# Interface edits in a minibinder against a Methanoregula acetyltransferase

The target was ribosomal-protein-alanine acetyltransferase from Methanoregula.

Target sequence: MIRPHDLALFPLPQIRRATPADIAAIVAIEKESFIDPWEQAVFLEALTYYPTTYFVAECDGAVVGFVVGGLEDTGENIYGHLCNLGVSPRYRRRGIAKLLVNRVEHQFALELATGVQLEVRVSNTTAQRFYRRMRYREVFGIEHYYANGEDAIVMMKWFRF

Starting binder: MIKSFFKNYKMYEEYMKALDKLLKLAREIVEDGKDSEEIQKQIKEYSKILRDFRREYYPFGRR

Co-folded model of the target and the binder:
Amino acid sequence: MIRPHDLALFPLPQIRRATPADIAAIVAIEKESFIDPWEQAVFLEALTYYPTTYFVAECDGAVVGFVVGGLEDTGENIYGHLCNLGVSPRYRRRGIAKLLVNRVEHQFALELATGVQLEVRVSNTTAQRFYRRMRYREVFGIEHYYANGEDAIVMMKWFRF
Amino acid sequence: MIKSFFKNYKMYEEYMKALDKLLKLAREIVEDGKDSEEIQKQIKEYSKILRDFRREYYPFGRR
């Protein structure tokens, strides 16, 4: 008899708020994932400013992904900013990035954001496709946005209530 | 000393105005189809303000 848990070849991730204890694991994922990784101090500072929109994905007690979100209140509107998203290479293509994005979007909506903005490298066609599947739309570019001089594509999702 | 105290505040206000303007313009393009050479020029100008502020004071918006 196959038990229900035996049908899962891969444990379901738990999405939870990040804590300072998670920062070392987050930094490790960042370094594996990006050519211009954030420094540890940036992750700690983001956790200080935006603790409610900062999540990790956990599998078997190990942090395997993260999302850093920010809220920007312009006085006229509140916008979510999806600042960073990473999933450990060994855990990719299991829907973890989608779960993390869904979780931070839910929190942005609870905090009355009009929508969510993010930036992606023009060369990062995989991320662009992922965010399009998440119903983000390309809205404009920013010239020389990244440290190596690469342009960004800004993508937006507006909430419908 | 007073000038330096309010220096970041004034730059932050400029950033927030640019952000709000940019995202409103983007919404008009996407939802209303209101795109033009003048709108694209404004986007380019405001996006430079966004980029320059984020490079100096707001590391969280870059990957």
């Amino acid at each position: 008899m196959i038990r229900p848990h035996d049908l899962a070849l891969f444990p379901l991730p738990q999405i939870r708020r990040a804590t300072p204890a998670d920062i070392a694991a987050i930094v490790a994922i960042e370094k594996e994932s990006f050519i211009d990784p954030w420094e540890q101090a940036v992750f700690l500072e983001a956790l200080t400013y935006y603790p409610t929109t900062y999540f990790v994905a956990e599998c078997d007690g190990a942090v395997v992904g993260f999302v850093v979100g920010g809220l920007e209140d312009t006085g006229e509107n509140i916008y979510g900013h999806l600042c960073n998203l990473g999933v450990s290479p060994r855990y990719r293509r299991r829907g973890i990035a989608k779960l993390l994005v869904n979780r931070v979007e839910h929190q942005f909506a609870l905090e009355l954001a009009t929508g969510v903005q993010l930036e992606v490298r023009v060369s990062n066609t995989t991320a662009q496709r992922f965010y399009r599947r998440m119903r983000y739309r390309e809205v404009f570019g920013i010239e020389h946005y990244y440290a190596n001089g690469e342009d960004a594509i800004v993508m937006m999702k507006w909430f419908r209530f | 000393m007073i000038k330096s105290f309010f220096k970041n505040y004034k730059m932050y206000e400029e950033y927030m105005k640019a952000l709000d303007k940019l995202l409103k313009l983007a919404r008009e393009i996407v939802e209303d189809g209101k795109d033009s050479e003048e709108i694209q020029k404004q986007i380019k100008e405001y996006s430079k303000i966004l980029r320059d502020f984020r490079r100096e004071y707001y590391p969280f918006g870059r990957r």

All structures were computed, so every effect on binding is a prediction rather than a measurement.

## R51V, Y58L and F60D

The starting binder was the first template. Its helix 2 residue R51 hydrogen-bonded to the backbone of target E143. In its tail, Y58 bonded to target E72 and H81, and F60 filled a largely hydrophobic target patch including W38, V42 and Y50.

Binding of this variant was expected to be far weaker than the template's. Those hydrogen bonds disappeared, and D60 only grazed target Y145, probably because a carboxylate suited the patch poorly.

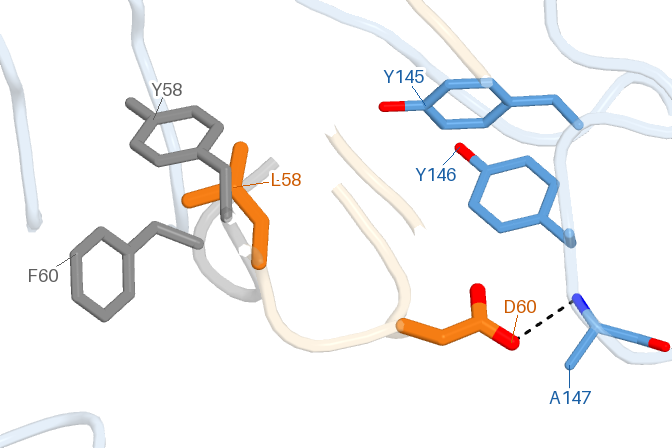
F60D and Y58L near target Y145, Y146 and A147 (blue), with old side chains gray, new ones orange and the old binder overlaid on the new pose. Here and below, any dashes link polar atoms that lie close in one sampled model; the text counts only contacts that most of the models share.

## M1N, D20E and L23F

Binder M1 had no stable partner. In helix 1, D20 hydrogen-bonded to target T74, N77 and Y79, and L23 touched target Y79, F140 and M156.

Once these edits were introduced, the predicted interaction strengthened, and this design became the template. E20 kept the bonds and added packing, while F23 reached target G115, V116, Q117 and W158. Either larger side chain may have improved the fit.

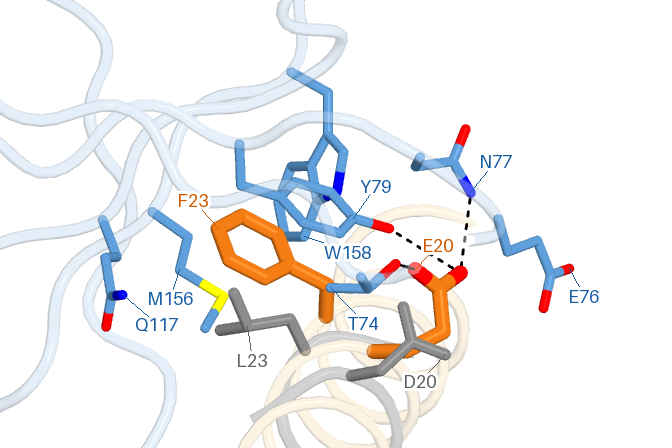
D20E and L23F beside target T74, N77, Y79 and W158.

## L19F, E20D and F60E

In helix 1, L19 touched target E72, T74 and Y79, and E20 bonded to the target's T74 loop. Binder F60 occupied the hydrophobic patch.

With these edits, modelled binding went down sharply. F19 shifted toward target Q117 and D20 kept its bonds, but E60 left the patch. Replacing the ring with an acid was again the likeliest cause.

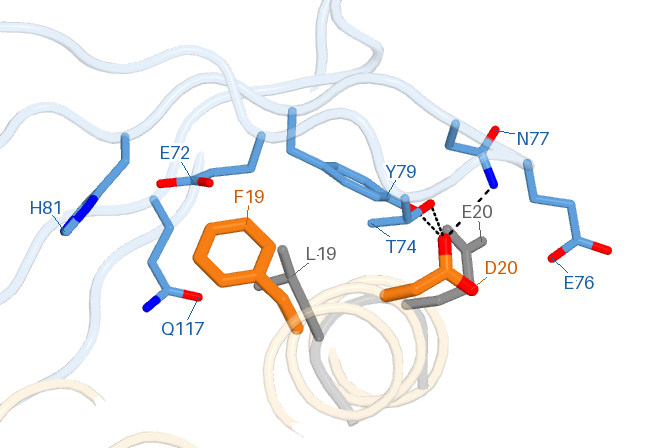
E20D and L19F beside target E72, T74, Y79 and Q117.

## E20Q, L22M and R54I

Binder E20 held the T74 loop, and L22 touched target F140. In helix 2, R54 formed a salt bridge with target E119 and hydrogen bonds with Q117 and Y145.

The resulting interface was predicted to be much less stable. Q20 and M22 preserved most contacts, whereas I54 kept only packing against target Y145. The lost polar bonds may have gone uncompensated.

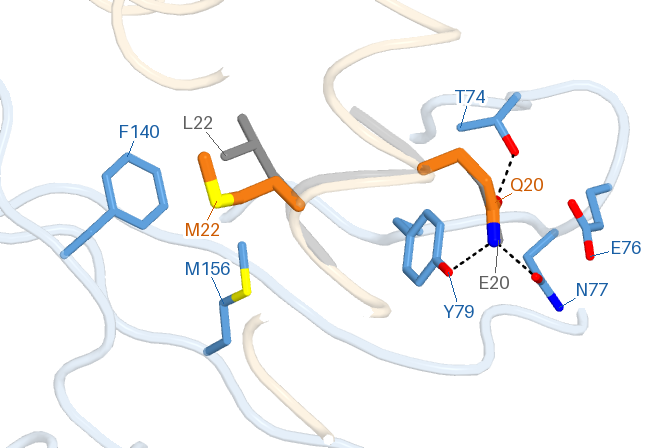
E20Q and L22M beside target T74, Y79 and F140.

## L19Y, F23R and E31R

Along helix 1, L19 touched target E72, F23 lay across the target's strands, and E31 paired with target R160.

The computed consequence for complex formation was a loss. Y19 bonded to target Q117, but R23 retained only target Y79 and M156, and R31 gave up the salt bridge. Poorer packing and charge pairing probably both contributed.

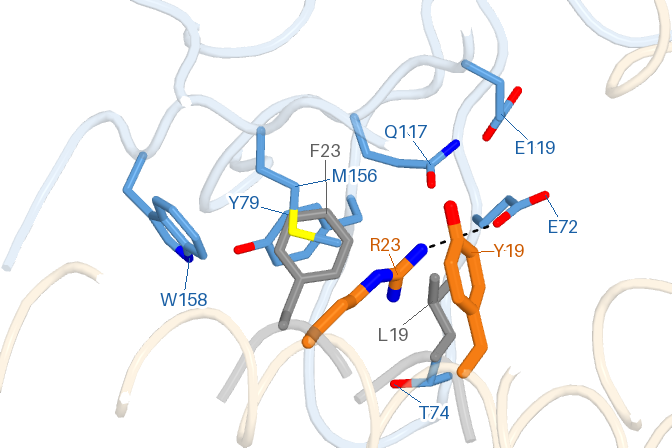
F23R and L19Y beside target E72, Y79, Q117 and M156.

## L22I, R27K and F60L

Binder L22 and R27 rested on target F140 and W158, respectively, and F60 filled the patch.

For this variant, weaker binding was expected. I22 and K27 kept those partners, but L60 reached only target Y50 and C83, suggesting that leucine was too small to replace the ring.

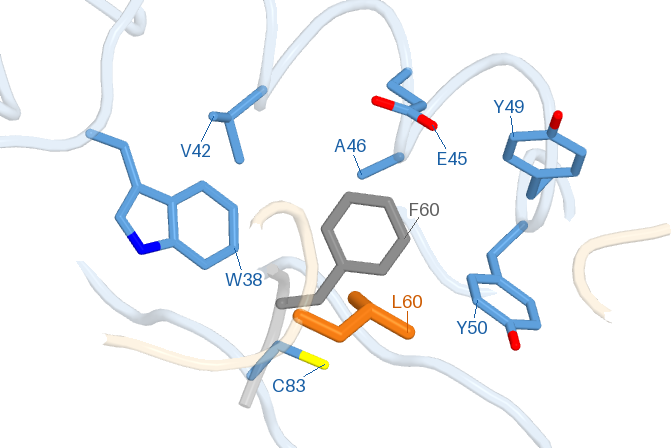
F60L beside target W38, V42, Y50 and C83.

## E20R, Y58W and R63K

Binder E20 held the T74 loop, Y58 touched target E72 and H81, and the terminal R63 paired with target E30 and D36.

After these edits, the predicted interaction persisted essentially unaltered, and the template was retained. R20 bonded to the target's T74 backbone, W58 touched target Y50 and E72, and K63 still paired with target E30. These contacts apparently sufficed.

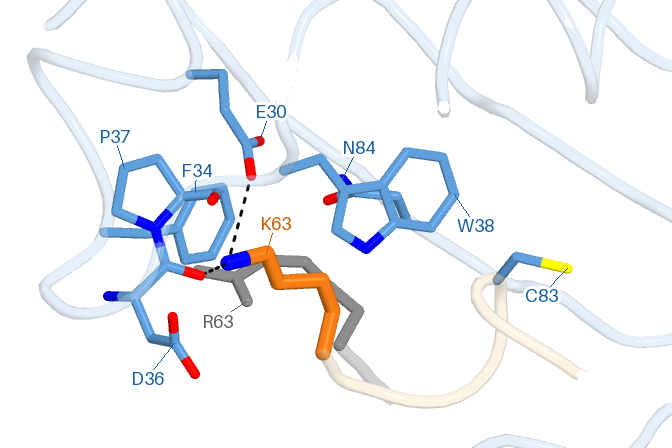
R63K beside target E30, F34, D36 and W38.

## F5L, Y58L and G61S

Binder F5 had no stable partner, Y58 bonded to target H81, and the G61 backbone bonded to target Y145.

Modelled binding stayed about level, leaving the template in place. S61 kept the backbone bond, while L58 merely brushed target E72. The tyrosine thus seemed dispensable, pointing away from Y58L as the cause of the first design's loss.

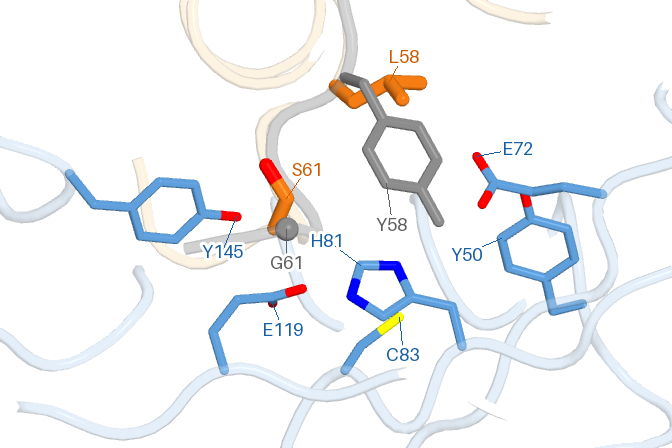
G61S and Y58L near target E72, H81 and Y145.

## L22H, R54K and R62Q

Binder L22 touched target F140, R54 linked target Q117, E119 and Y145, and R62 in the tail made only glancing contacts.

The modelled interface was far less stable. K54 kept the salt bridge but lost the hydrogen bonds, H22 set a more polar ring against target F140, and Q62 remained peripheral. Either of the first two changes could have been responsible.

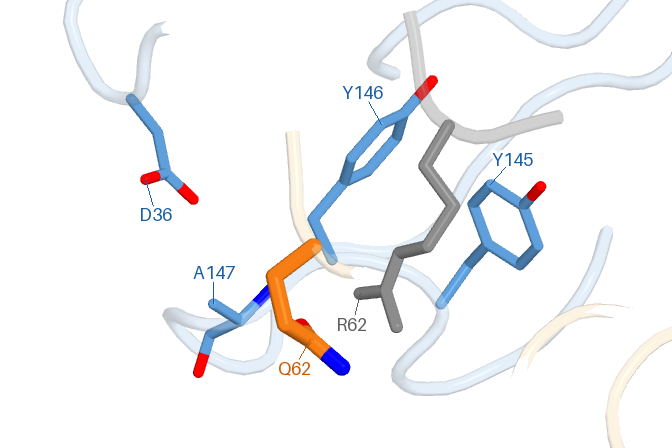
R62Q near target D36, Y145 and Y146, with the old binder overlaid on the new pose.

## E20M, L22D and F60M

Binder E20 bonded to the T74 loop, while L22 and F60 covered target F140 and the hydrophobic patch.

The predicted effect on complex formation was a large loss. M20 lacked the hydrogen bonds, and D22 placed a charge against target F140. Because M60 retained much of the patch, the helix 1 edits plausibly shared the blame.

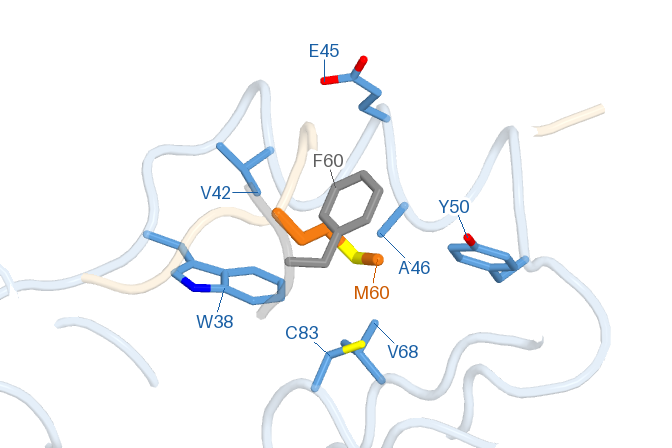
F60M beside target W38, V42, A46 and Y50.

## L19N, E20S and F23L

Binder L19 and E20 gripped the target around T74, and F23 spanned its strands from Y79 to W158.

This variant was expected to bind more weakly than the template. N19 gained bonds to target E72 and Q117, but S20 lost its hydrogen bonds and L23 touched only target Y79 and M156. The smaller side chains probably covered too little surface.

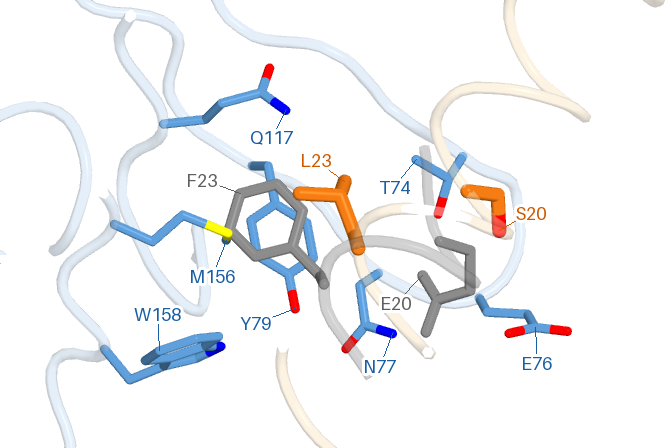
F23L and E20S beside target T74, Y79 and M156.

## S4G, S47A and R62F

Binder S4 had no lasting contact, S47 in helix 2 touched target F140 and I142, and R62 skimmed target W38, Y145 and Y146.

With the edits in place, the computed interaction was about as strong, and the template stood. A47 kept target F140 and F62 settled against target Y145, suggesting that these positions tolerated change.

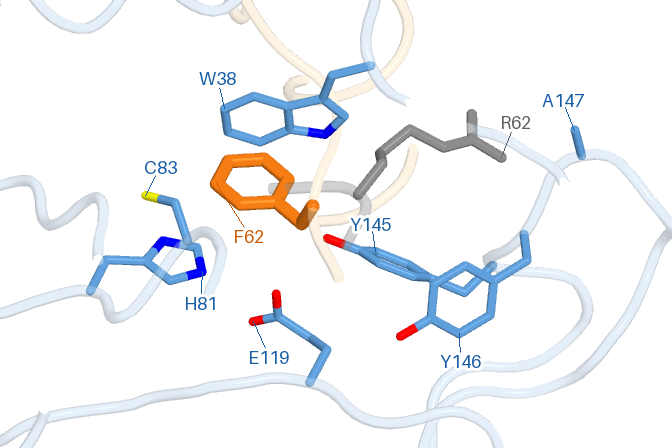
R62F near target W38, Y145 and Y146.

## A26N, R27E and I43M

Binder A26 sat against target V139 and W158, R27 also touched W158, and I43 in helix 2 met target F140.

Predicted binding fell steeply. M43 kept its partner, but neither N26 nor E27 held target W158, and binder L19 lost contacts too. Helix 1 may have been unseated.

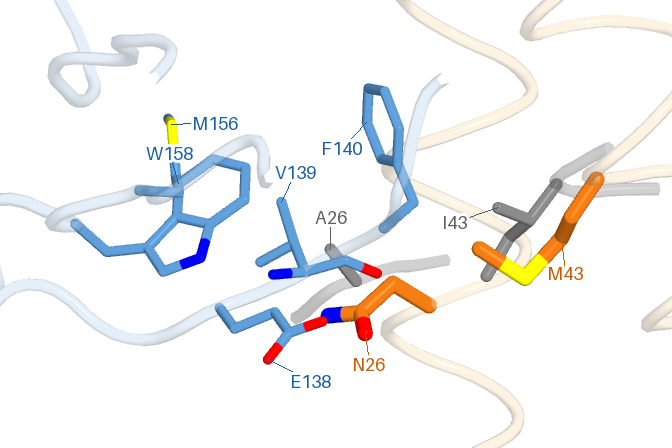
A26N and I43M beside target V139, F140 and W158.

## F23Y, A26S and G61V

Binder F23 and A26 lay on the target's strands beside W158, and the G61 backbone bonded to target Y145.

The interface was predicted to be more stable, and this design became the template. Y23 added hydrogen bonds to the target backbone at G80 and Q117, while S26 kept alanine's contacts. The V61 backbone switched to target W38, and binder R62 took over the salt bridge to target E30 from R63. The tyrosine hydroxyl or the rearranged tail could have explained the gain.

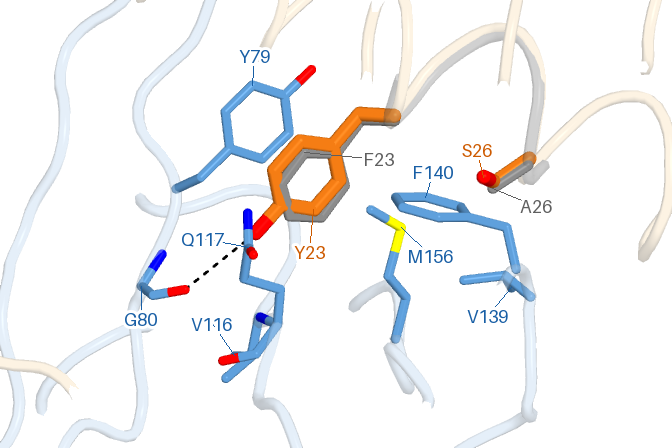
F23Y and A26S beside target Y79, G80, Q117 and V139.

## Y23F, S26A and R55K

Binder Y23 bonded to target G80 and Q117, S26 touched target V139 and W158, and R55 in helix 2 bonded to the target's H144 backbone.

The edits made little difference to predicted complex formation and were not kept. Those bonds vanished, while F23 and A26 both reached target F140. The hydroxyls therefore seemed optional, hinting that G61V had contributed to the preceding gain.

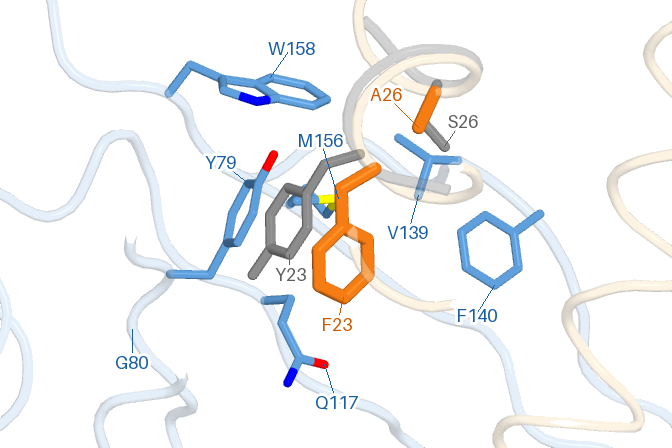
Y23F and S26A beside target G80, Q117, F140 and W158.

## S26T, R51H and R54F

Binder S26 touched target V139 and W158, R51 bonded to target E143, and R54 linked target Q117, E119 and Y145.

Expected binding was on par with the template's, so the template remained. T26 added target F140, and both arginines' polar bonds were lost, but F54 lay against target H81 and Y145. Aromatic packing may have compensated in a way that isoleucine and lysine had not.

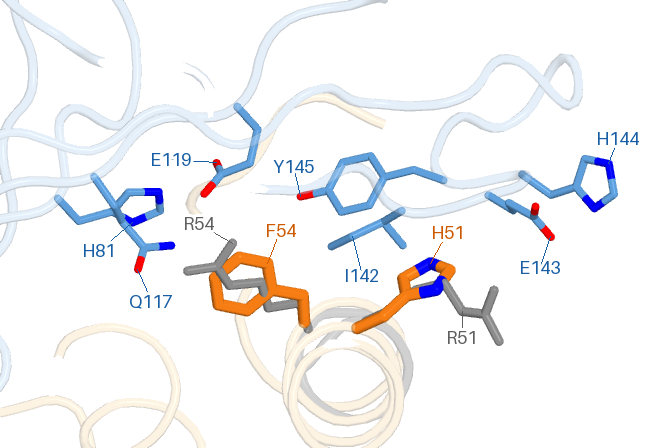
R54F and R51H beside target H81, E119, E143 and Y145.

## F5Q, R27P and L50Y

Binder F5 lacked a stable partner, R27 rested on target W158, and L50 in helix 2 grazed target Q117 and I142.

Once these edits were made, the modelled interaction weakened. Q5 reached target Y49 and Y50 bonded to target E119, but P27 nearly lost target W158. Proline may also have distorted helix 1, outweighing the new contacts.

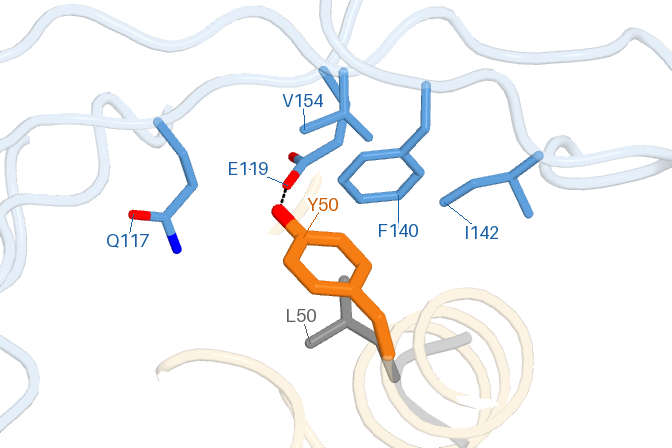
L50Y beside target E119, F140, I142 and V154.

## The best design and what the predictions favored

The best design carried M1N, D20E, L23Y, A26S and G61V. It had a confidently modelled interface and was predicted to bind better than the starting binder.

Final sequence: NIKSFFKNYKMYEEYMKALEKLYKLSREIVEDGKDSEEIQKQIKEYSKILRDFRREYYPFVRR

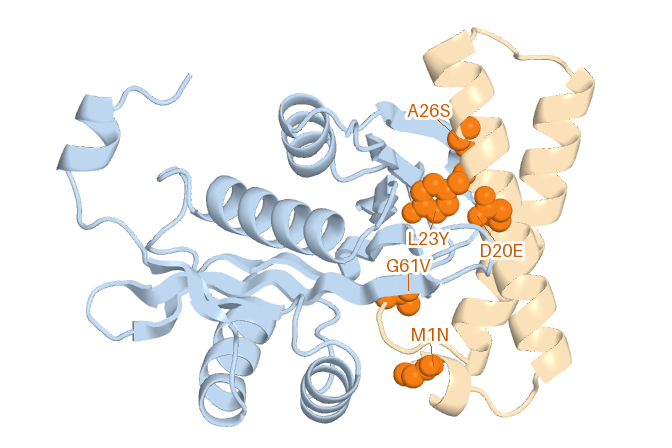
The final complex, with the target pale blue, the binder pale orange and side chains changed from the start as orange spheres.

Because edits came in groups, preferences at single positions remained inferences. On binder helix 1, the predictions favored an aromatic ring at 23, leucines at 19 and 22, a small residue at 26, and a long side chain at 27 to cover target W158. Glutamate suited position 20, although arginine was tolerated. On helix 2, position 54 did best with arginine's polar network or phenylalanine's packing. In the tail, they favored F60 against the target's hydrophobic patch, possibly helped by V61, while position 58 was permissive.

The predictions argued against replacing binder F60, especially with an acid, and against polar residues at 22, leucine or arginine at 23, glutamate or proline at 27, and isoleucine or lysine at 54.